# Mutating a minibinder against a Penicillium cupin protein

The target, an RmlC-like cupin domain-containing protein from Penicillium: MYSQTHFHSTTHEVLAVVAGRAKLCFGGEGNPGRFEPTVKRGDLIIVPAGVGHRLLRDEGDEAFQMVGSYPHNKEWDMCYGRPGEEEKVQQISQLPWFDQDPLYGENGPALRVH

The starting minibinder, 65 residues long: MSRVIIFRSEKSDHEEPVNSFSPKEILRRLVNQPGFKLYGVIDANKEPPKKPTSNIDELGLNKNF

Here is the predicted structure of the unmutated complex.
Amino acid sequence: MYSQTHFHSTTHEVLAVVAGRAKLCFGGEGNPGRFEPTVKRGDLIIVPAGVGHRLLRDEGDEAFQMVGSYPHNKEWDMCYGRPGEEEKVQQISQLPWFDQDPLYGENGPALRVH
Amino acid sequence: MSRVIIFRSEKSDHEEPVNSFSPKEILRRLVNQPGFKLYGVIDANKEPPKKPTSNIDELGLNKNF
Repeated sequence: MYSQTHFHSTTHEVLAVVAGRAKLCFGGEGNPGRFEPTVKRGDLIIVPAGVGHRLLRDEGDEAFQMVGSYPHNKEWDMCYGRPGEEEKVQQISQLPWFDQDPLYGENGPALRVH
Repeated sequence: MSRVIIFRSEKSDHEEPVNSFSPKEILRRLVNQPGFKLYGVIDANKEPPKKPTSNIDELGLNKNF
């Protein structure tokens, strides 16, 4: 994961942790409601569009690696919470959620949690 | 605050239902159903690669992941 806090306005993101262990930050470092989980090999992470995220630190014995992914019909962008991004942010509320679960297809837990 | 969801092999008070898939199986399922494009996040000092792939071997990951 990129170490500068960023979010996507055009798509939701699914991250697969393939190696190691690390502490991440979701919601931006200045946000008192931010979520700072430790994630590890075998985790699948759904990051909704608009959620700021970054790597805080690698905590494992092996190098931390993730694979980022987006639905095949979406393109990703990079937003940093800067002036000039307001129209992109306003579009986030119109993004559809997944119509199929990233792992299970039609009846997976990702479809029930949104 | 938007809600992040983490699926892992063990349950916790904060986690959604567990998954028991290996990292390799997770990637295969992403690619094949529902058909995600993969962008490796390999280097913390660089933005993600712009070129997507549906071929897991193109990611440059260890073959034993």

The binder began with a short strand paired against the target's Leu44 and Ile46. Its helix lay over the target's Val18, Gly42 and Leu103, and a long loop followed the target from Val67 to Trp76. All structures and binding outcomes here were computed, not measured.

## Methionine in place of Lys50

Methionine in place of the binder's Lys50 was predicted to be neutral for binding, relative to the starting design. Lysine had packed against the target's Trp76, which methionine only grazed. That contact seemed dispensable, though a new salt bridge from the binder's Glu10 to the target's Lys40 may have compensated.

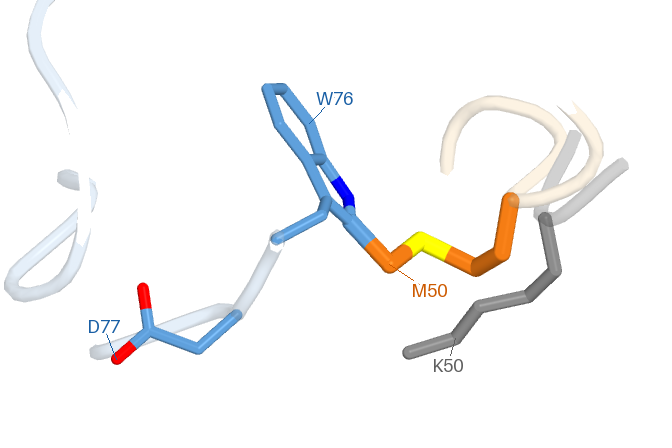
Methionine (orange) in place of Lys50 (gray), near the target's Trp76 and Asp77 (blue). Only one of the repeated predictions is pictured each time, with dashes for its possible hydrogen bonds; the discussion ignores those that don't recur across predictions.

## Valine in place of His14, leucine in place of Phe36

Set against the running best, still the starting design, this mutant had inferior predicted binding. The binder's His14 had made no steady contact, while its Phe36 had nestled among the target's Val14, Tyr70, Pro71, Phe98 and Pro102. Losing the ring is a plausible cause, but the mutant could not be placed reliably, and neither mutation was tried alone.

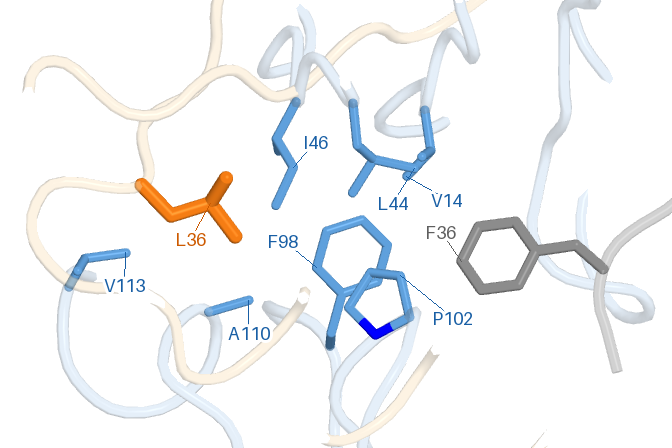
Leucine in place of Phe36, overlaid on the earlier pose, near the target's Val14, Phe98 and Pro102.

## Phenylalanine in place of Ile26

This complex was predicted to hold about as tightly as the running best. The binder's Ile26 had rested on the target's Gly42 and Leu103. Phenylalanine kept both and also reached the target's Asp43 and Leu44, suggesting room for a ring but little reward for it.

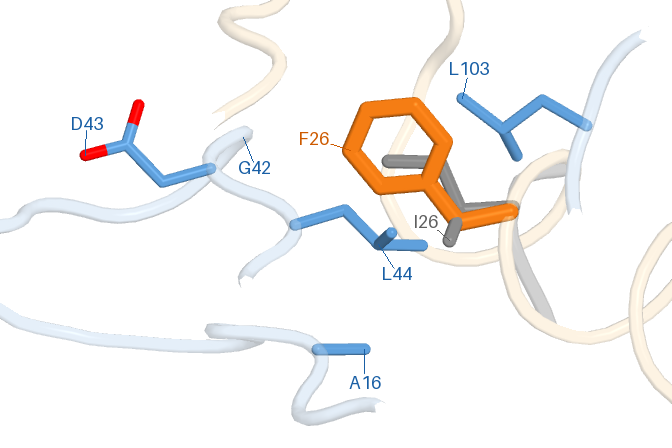
Phenylalanine in place of Ile26, beside the target's Gly42, Asp43, Leu44 and Leu103.

## Asparagine in place of Gly40

Asparagine here was likely neutral for predicted binding. The binder's Gly40 had skimmed the target's Met66, Val67 and Gly68, and asparagine merely brushed Met66, so the added amide apparently found no useful partner.

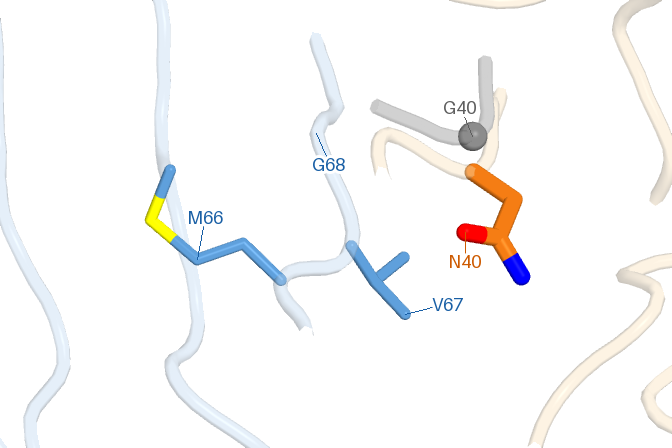
Asparagine in place of Gly40, near the target's Met66, Val67 and Gly68.

## Tryptophan in place of Phe36, alanine in place of Leu61

This mutant's predicted binding was far inferior to that of the running best. No reliable pose emerged. Tryptophan may have crowded the pocket that held the binder's Phe36, or alanine may have been too short to replace Leu61 against the target's Val18 and Val67.

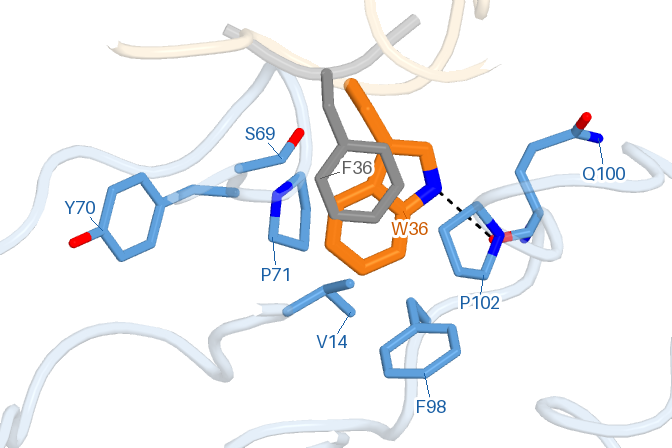
Tryptophan in place of Phe36, among the target's Val14, Tyr70, Pro71, Phe98 and Pro102.

## Glutamine in place of Leu30, methionine in place of Phe65

The modelled complex was about as tight as the running best. Glutamine kept Leu30's packing on the target's Pro102, reached its Leu44 and hydrogen-bonded to its Ser69. Methionine gave up Phe65's contact with the target's Val18 and only grazed its Arg41. Gains and losses may have cancelled.

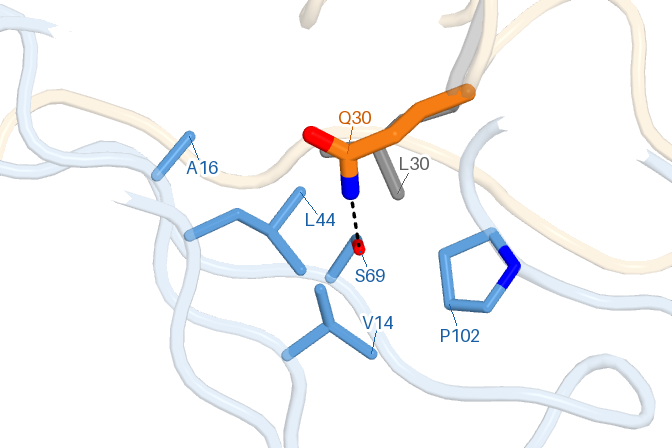
Glutamine in place of Leu30, beside the target's Leu44, Ser69 and Pro102.

## Serine in place of Asn19, tyrosine in place of Phe36

Together, these mutations were predicted to be neutral. Serine lost Asn19's faint contact with the target's Leu103 and Tyr104. Tyrosine kept most of Phe36's packing, lost the target's Val14 and hydrogen-bonded to the backbone of its Gln100. The pocket appeared to accept a similar ring whose hydroxyl had a partner.

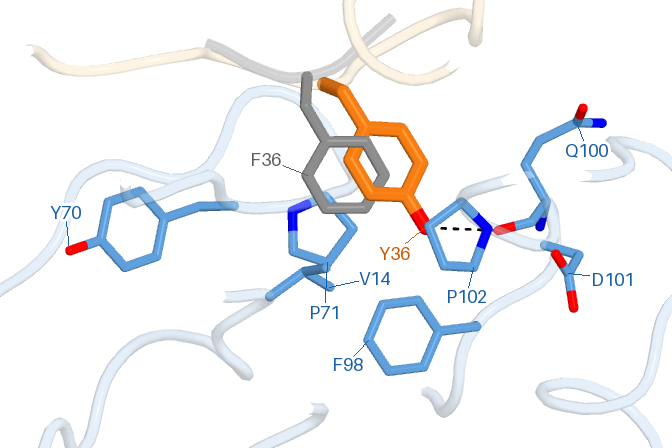
Tyrosine in place of Phe36, among the target's Tyr70, Pro71, Phe98, Gln100 and Pro102.

## Leucine in place of Val41

Compared with the running best, this mutant had superior predicted binding. The binder's Val41 had hardly reached the target's Met66, whereas leucine packed against the target's Gln65. Its extra length may have seated the loop better. The binder's Gln33 also gained a hydrogen bond to the backbone of the target's Pro102. The mutation was carried forward.

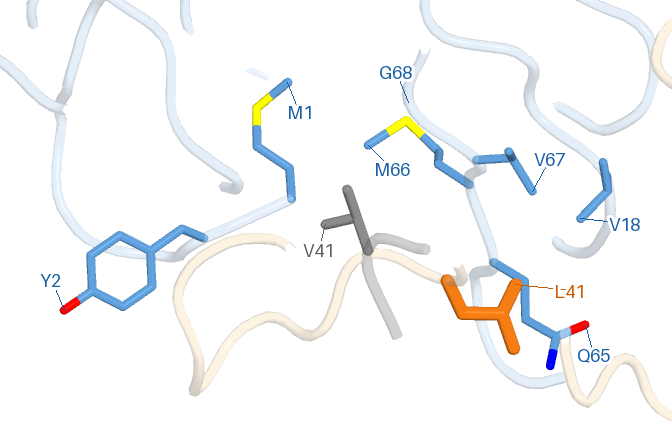
Leucine in place of Val41, near the target's Gln65, Met66 and Val67.

## Glycine in place of Ala44

This complex was computed to be about as tight as the running best, which now carried Leu41. Glycine retained alanine's backbone hydrogen bonding to the target's Ser3 and extended it to the target's Met1. The methyl group seemed to contribute little.

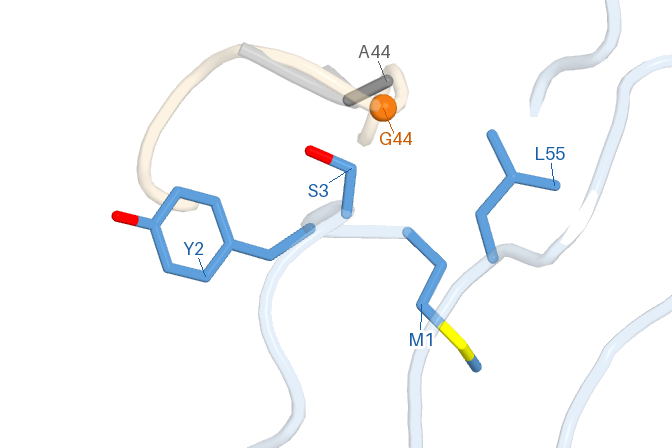
Glycine in place of Ala44, near the target's Met1, Tyr2 and Ser3.

## Phenylalanine in place of Ile5, histidine in place of Lys37

The pair was predicted to be neutral relative to the running best. Like isoleucine, phenylalanine packed on the target's Ile46, Trp97 and Val113. Histidine shifted lysine's contacts from the target's Asn73 to its His72. Backbone bonds to the target's Ile46 and Tyr70 survived, perhaps explaining the tolerance.

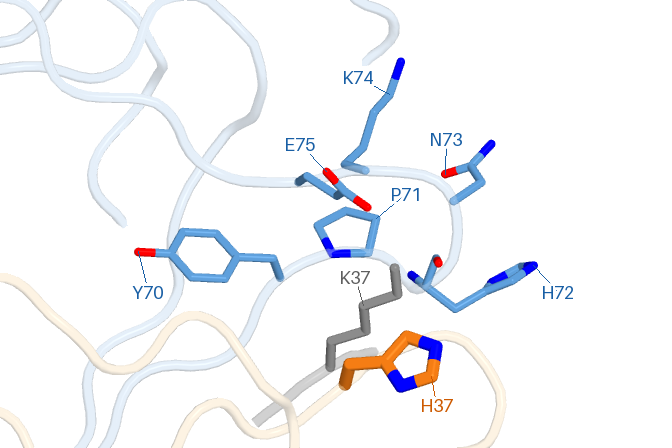
Histidine in place of Lys37, beside the target's Tyr70, His72 and Asn73.

## Tyrosine in place of Ile26

Against the running best, this mutant's modelled binding was inferior. Tyrosine kept isoleucine's packing on the target's Gly42 and Leu103, added its Leu44 and hydrogen-bonded to the Gly42 backbone. Since phenylalanine had been tolerated before Leu41 arrived, the hydroxyl is the suspect: one hydrogen bond may not repay the cost of burying a polar group.

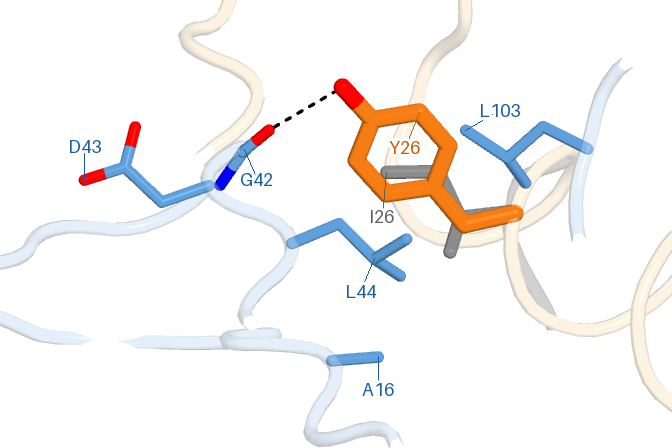
Tyrosine in place of Ile26, beside the target's Gly42, Leu44 and Leu103.

## Glutamine in place of Met1, serine in place of Asp43

This complex was predicted to bind more tightly than the running best. The binder's Met1 had no steady contact, and glutamine only brushed the target's Pro48 and His114. The binder's Asp43 had grazed the target's Met1 and Tyr2, whereas Ser43 and nearby Asn45 now formed backbone hydrogen bonds with that Met1. A smaller, uncharged residue may have let the loop settle, though neither mutation was isolated. Both were carried forward.

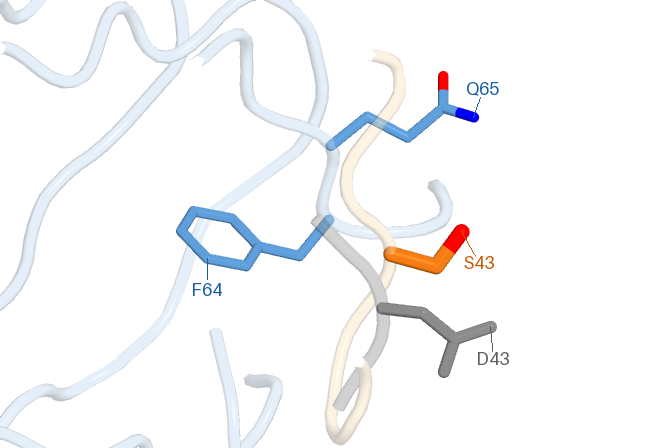
Serine in place of Asp43, near the target's Phe64 and Gln65.

## Serine in place of Leu30, aspartate in place of Glu47

These mutations were predicted to be strongly detrimental. The binder's Leu30 had packed on the target's Leu44 and Pro102, which serine scarcely reached. Aspartate traded Glu47's contact with the target's Trp76 for its Tyr2. Glutamine had been tolerated at binder position 30, so lost length may matter more than polarity there, but either shortening could be responsible.

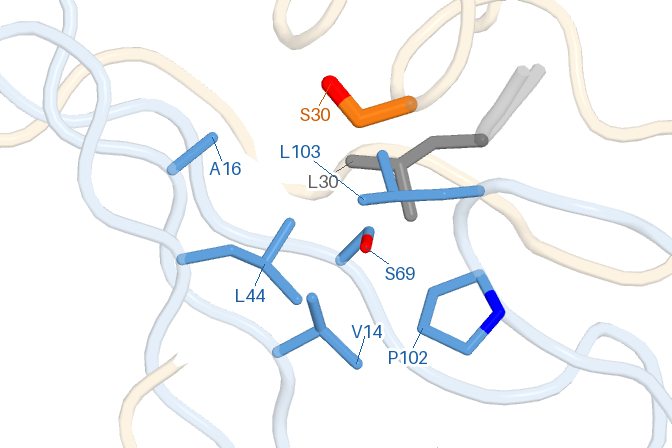
Serine in place of Leu30, near the target's Ala16, Leu44, Pro102 and Leu103.

## Glycine in place of Asn45

Measured against the running best in the model, this mutant had superior predicted binding. Glycine gave up asparagine's packing and hydrogen bond with the target's Ser3 but kept the backbone bond to its Met1. The binder's Lys46 took over from Ser43 in bonding to that Met1, and its Tyr39 packed on the target's Gly68. Glycine's flexibility may have eased this fit. It was carried forward.

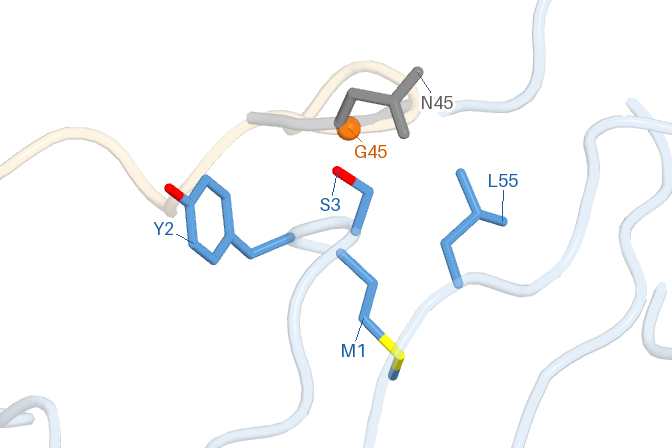
Glycine in place of Asn45, near the target's Met1, Tyr2 and Ser3.

## Lysine in place of Ser54

This complex was expected to hold about as tightly as the running best. Neither serine nor lysine at this binder position made steady contact with the target, so the added charge presumably had nothing to act on.

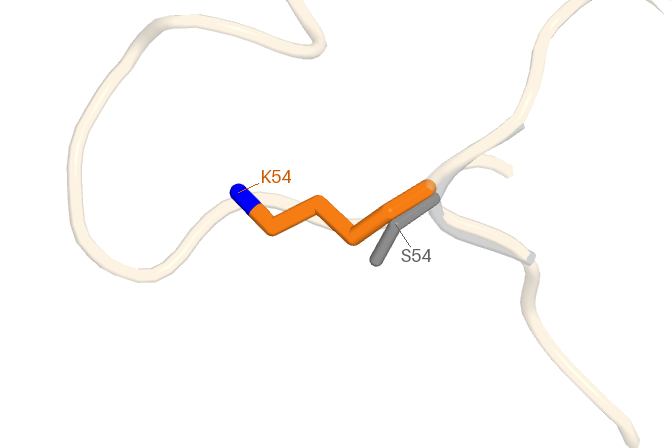
Lysine in place of Ser54, with no target residue close enough to draw.

## Methionine in place of Phe36, asparagine in place of Leu41

The combination was predicted to be strongly detrimental relative to the running best. Methionine kept Phe36's contacts with the target's Ser69, Tyr70 and Pro71 but lost its Phe98. Leucine had by now been only lightly touching the target, and asparagine packed on and hydrogen-bonded to the target's Gln65. The missing aromatic contact looks the likelier cause, although this mutant also removed an earlier beneficial residue.

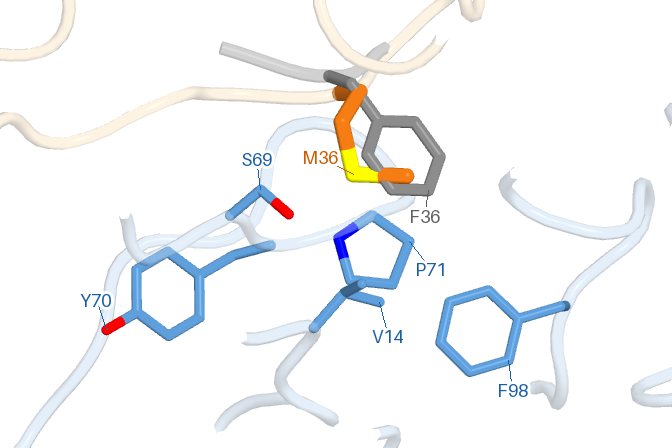
Methionine in place of Phe36, near the target's Ser69, Tyr70, Pro71 and Phe98.

## The overall best design

The best design had glutamine in place of Met1, leucine in place of Val41, serine in place of Asp43 and glycine in place of Asn45. Its predicted binding was far better than the start's, with a confidently modelled interface.

Its sequence: QSRVIIFRSEKSDHEEPVNSFSPKEILRRLVNQPGFKLYGLISAGKEPPKKPTSNIDELGLNKNF

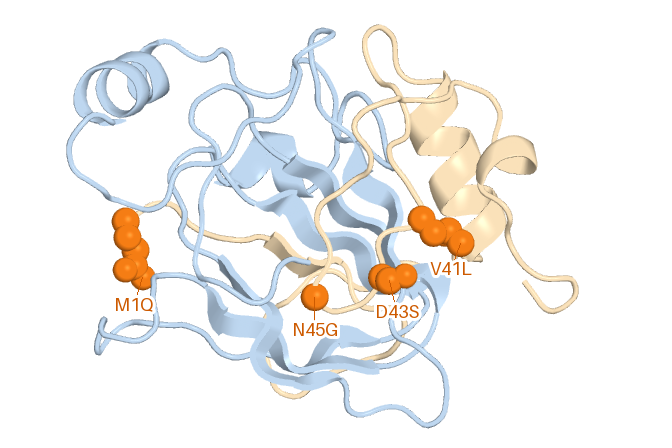
The final complex, with the target pale blue, the binder pale orange and the changed side chains as orange spheres.

## What this target wants

The predictions favor a binder strand with hydrophobic residues at positions 5 to 7, paired with the target's Leu44 and Ile46. Beside it, the binder's Arg8 and Glu10 formed salt bridges with the target's Asp43 and Lys40, though neither was mutated.

In the binder's helix, they favor a nonpolar residue at 26, over the target's Gly42 and Leu103, and a side chain at 30 long enough to reach the target's Leu44. Binder position 36 appears to need phenylalanine or tyrosine against the target's Tyr70, Pro71 and Phe98, although it was only ever changed alongside another position.

In the binder's following loop, the predictions favor leucine at 41, glycine at 45 and possibly serine at 43, with backbone hydrogen bonds running along the target's Phe64, Met66, Gly68 and N-terminus. They argue against tyrosine at binder position 26 and, less certainly, against serine at 30 or leucine, methionine or tryptophan at 36. Extra contacts alone were no guarantee of better predicted binding.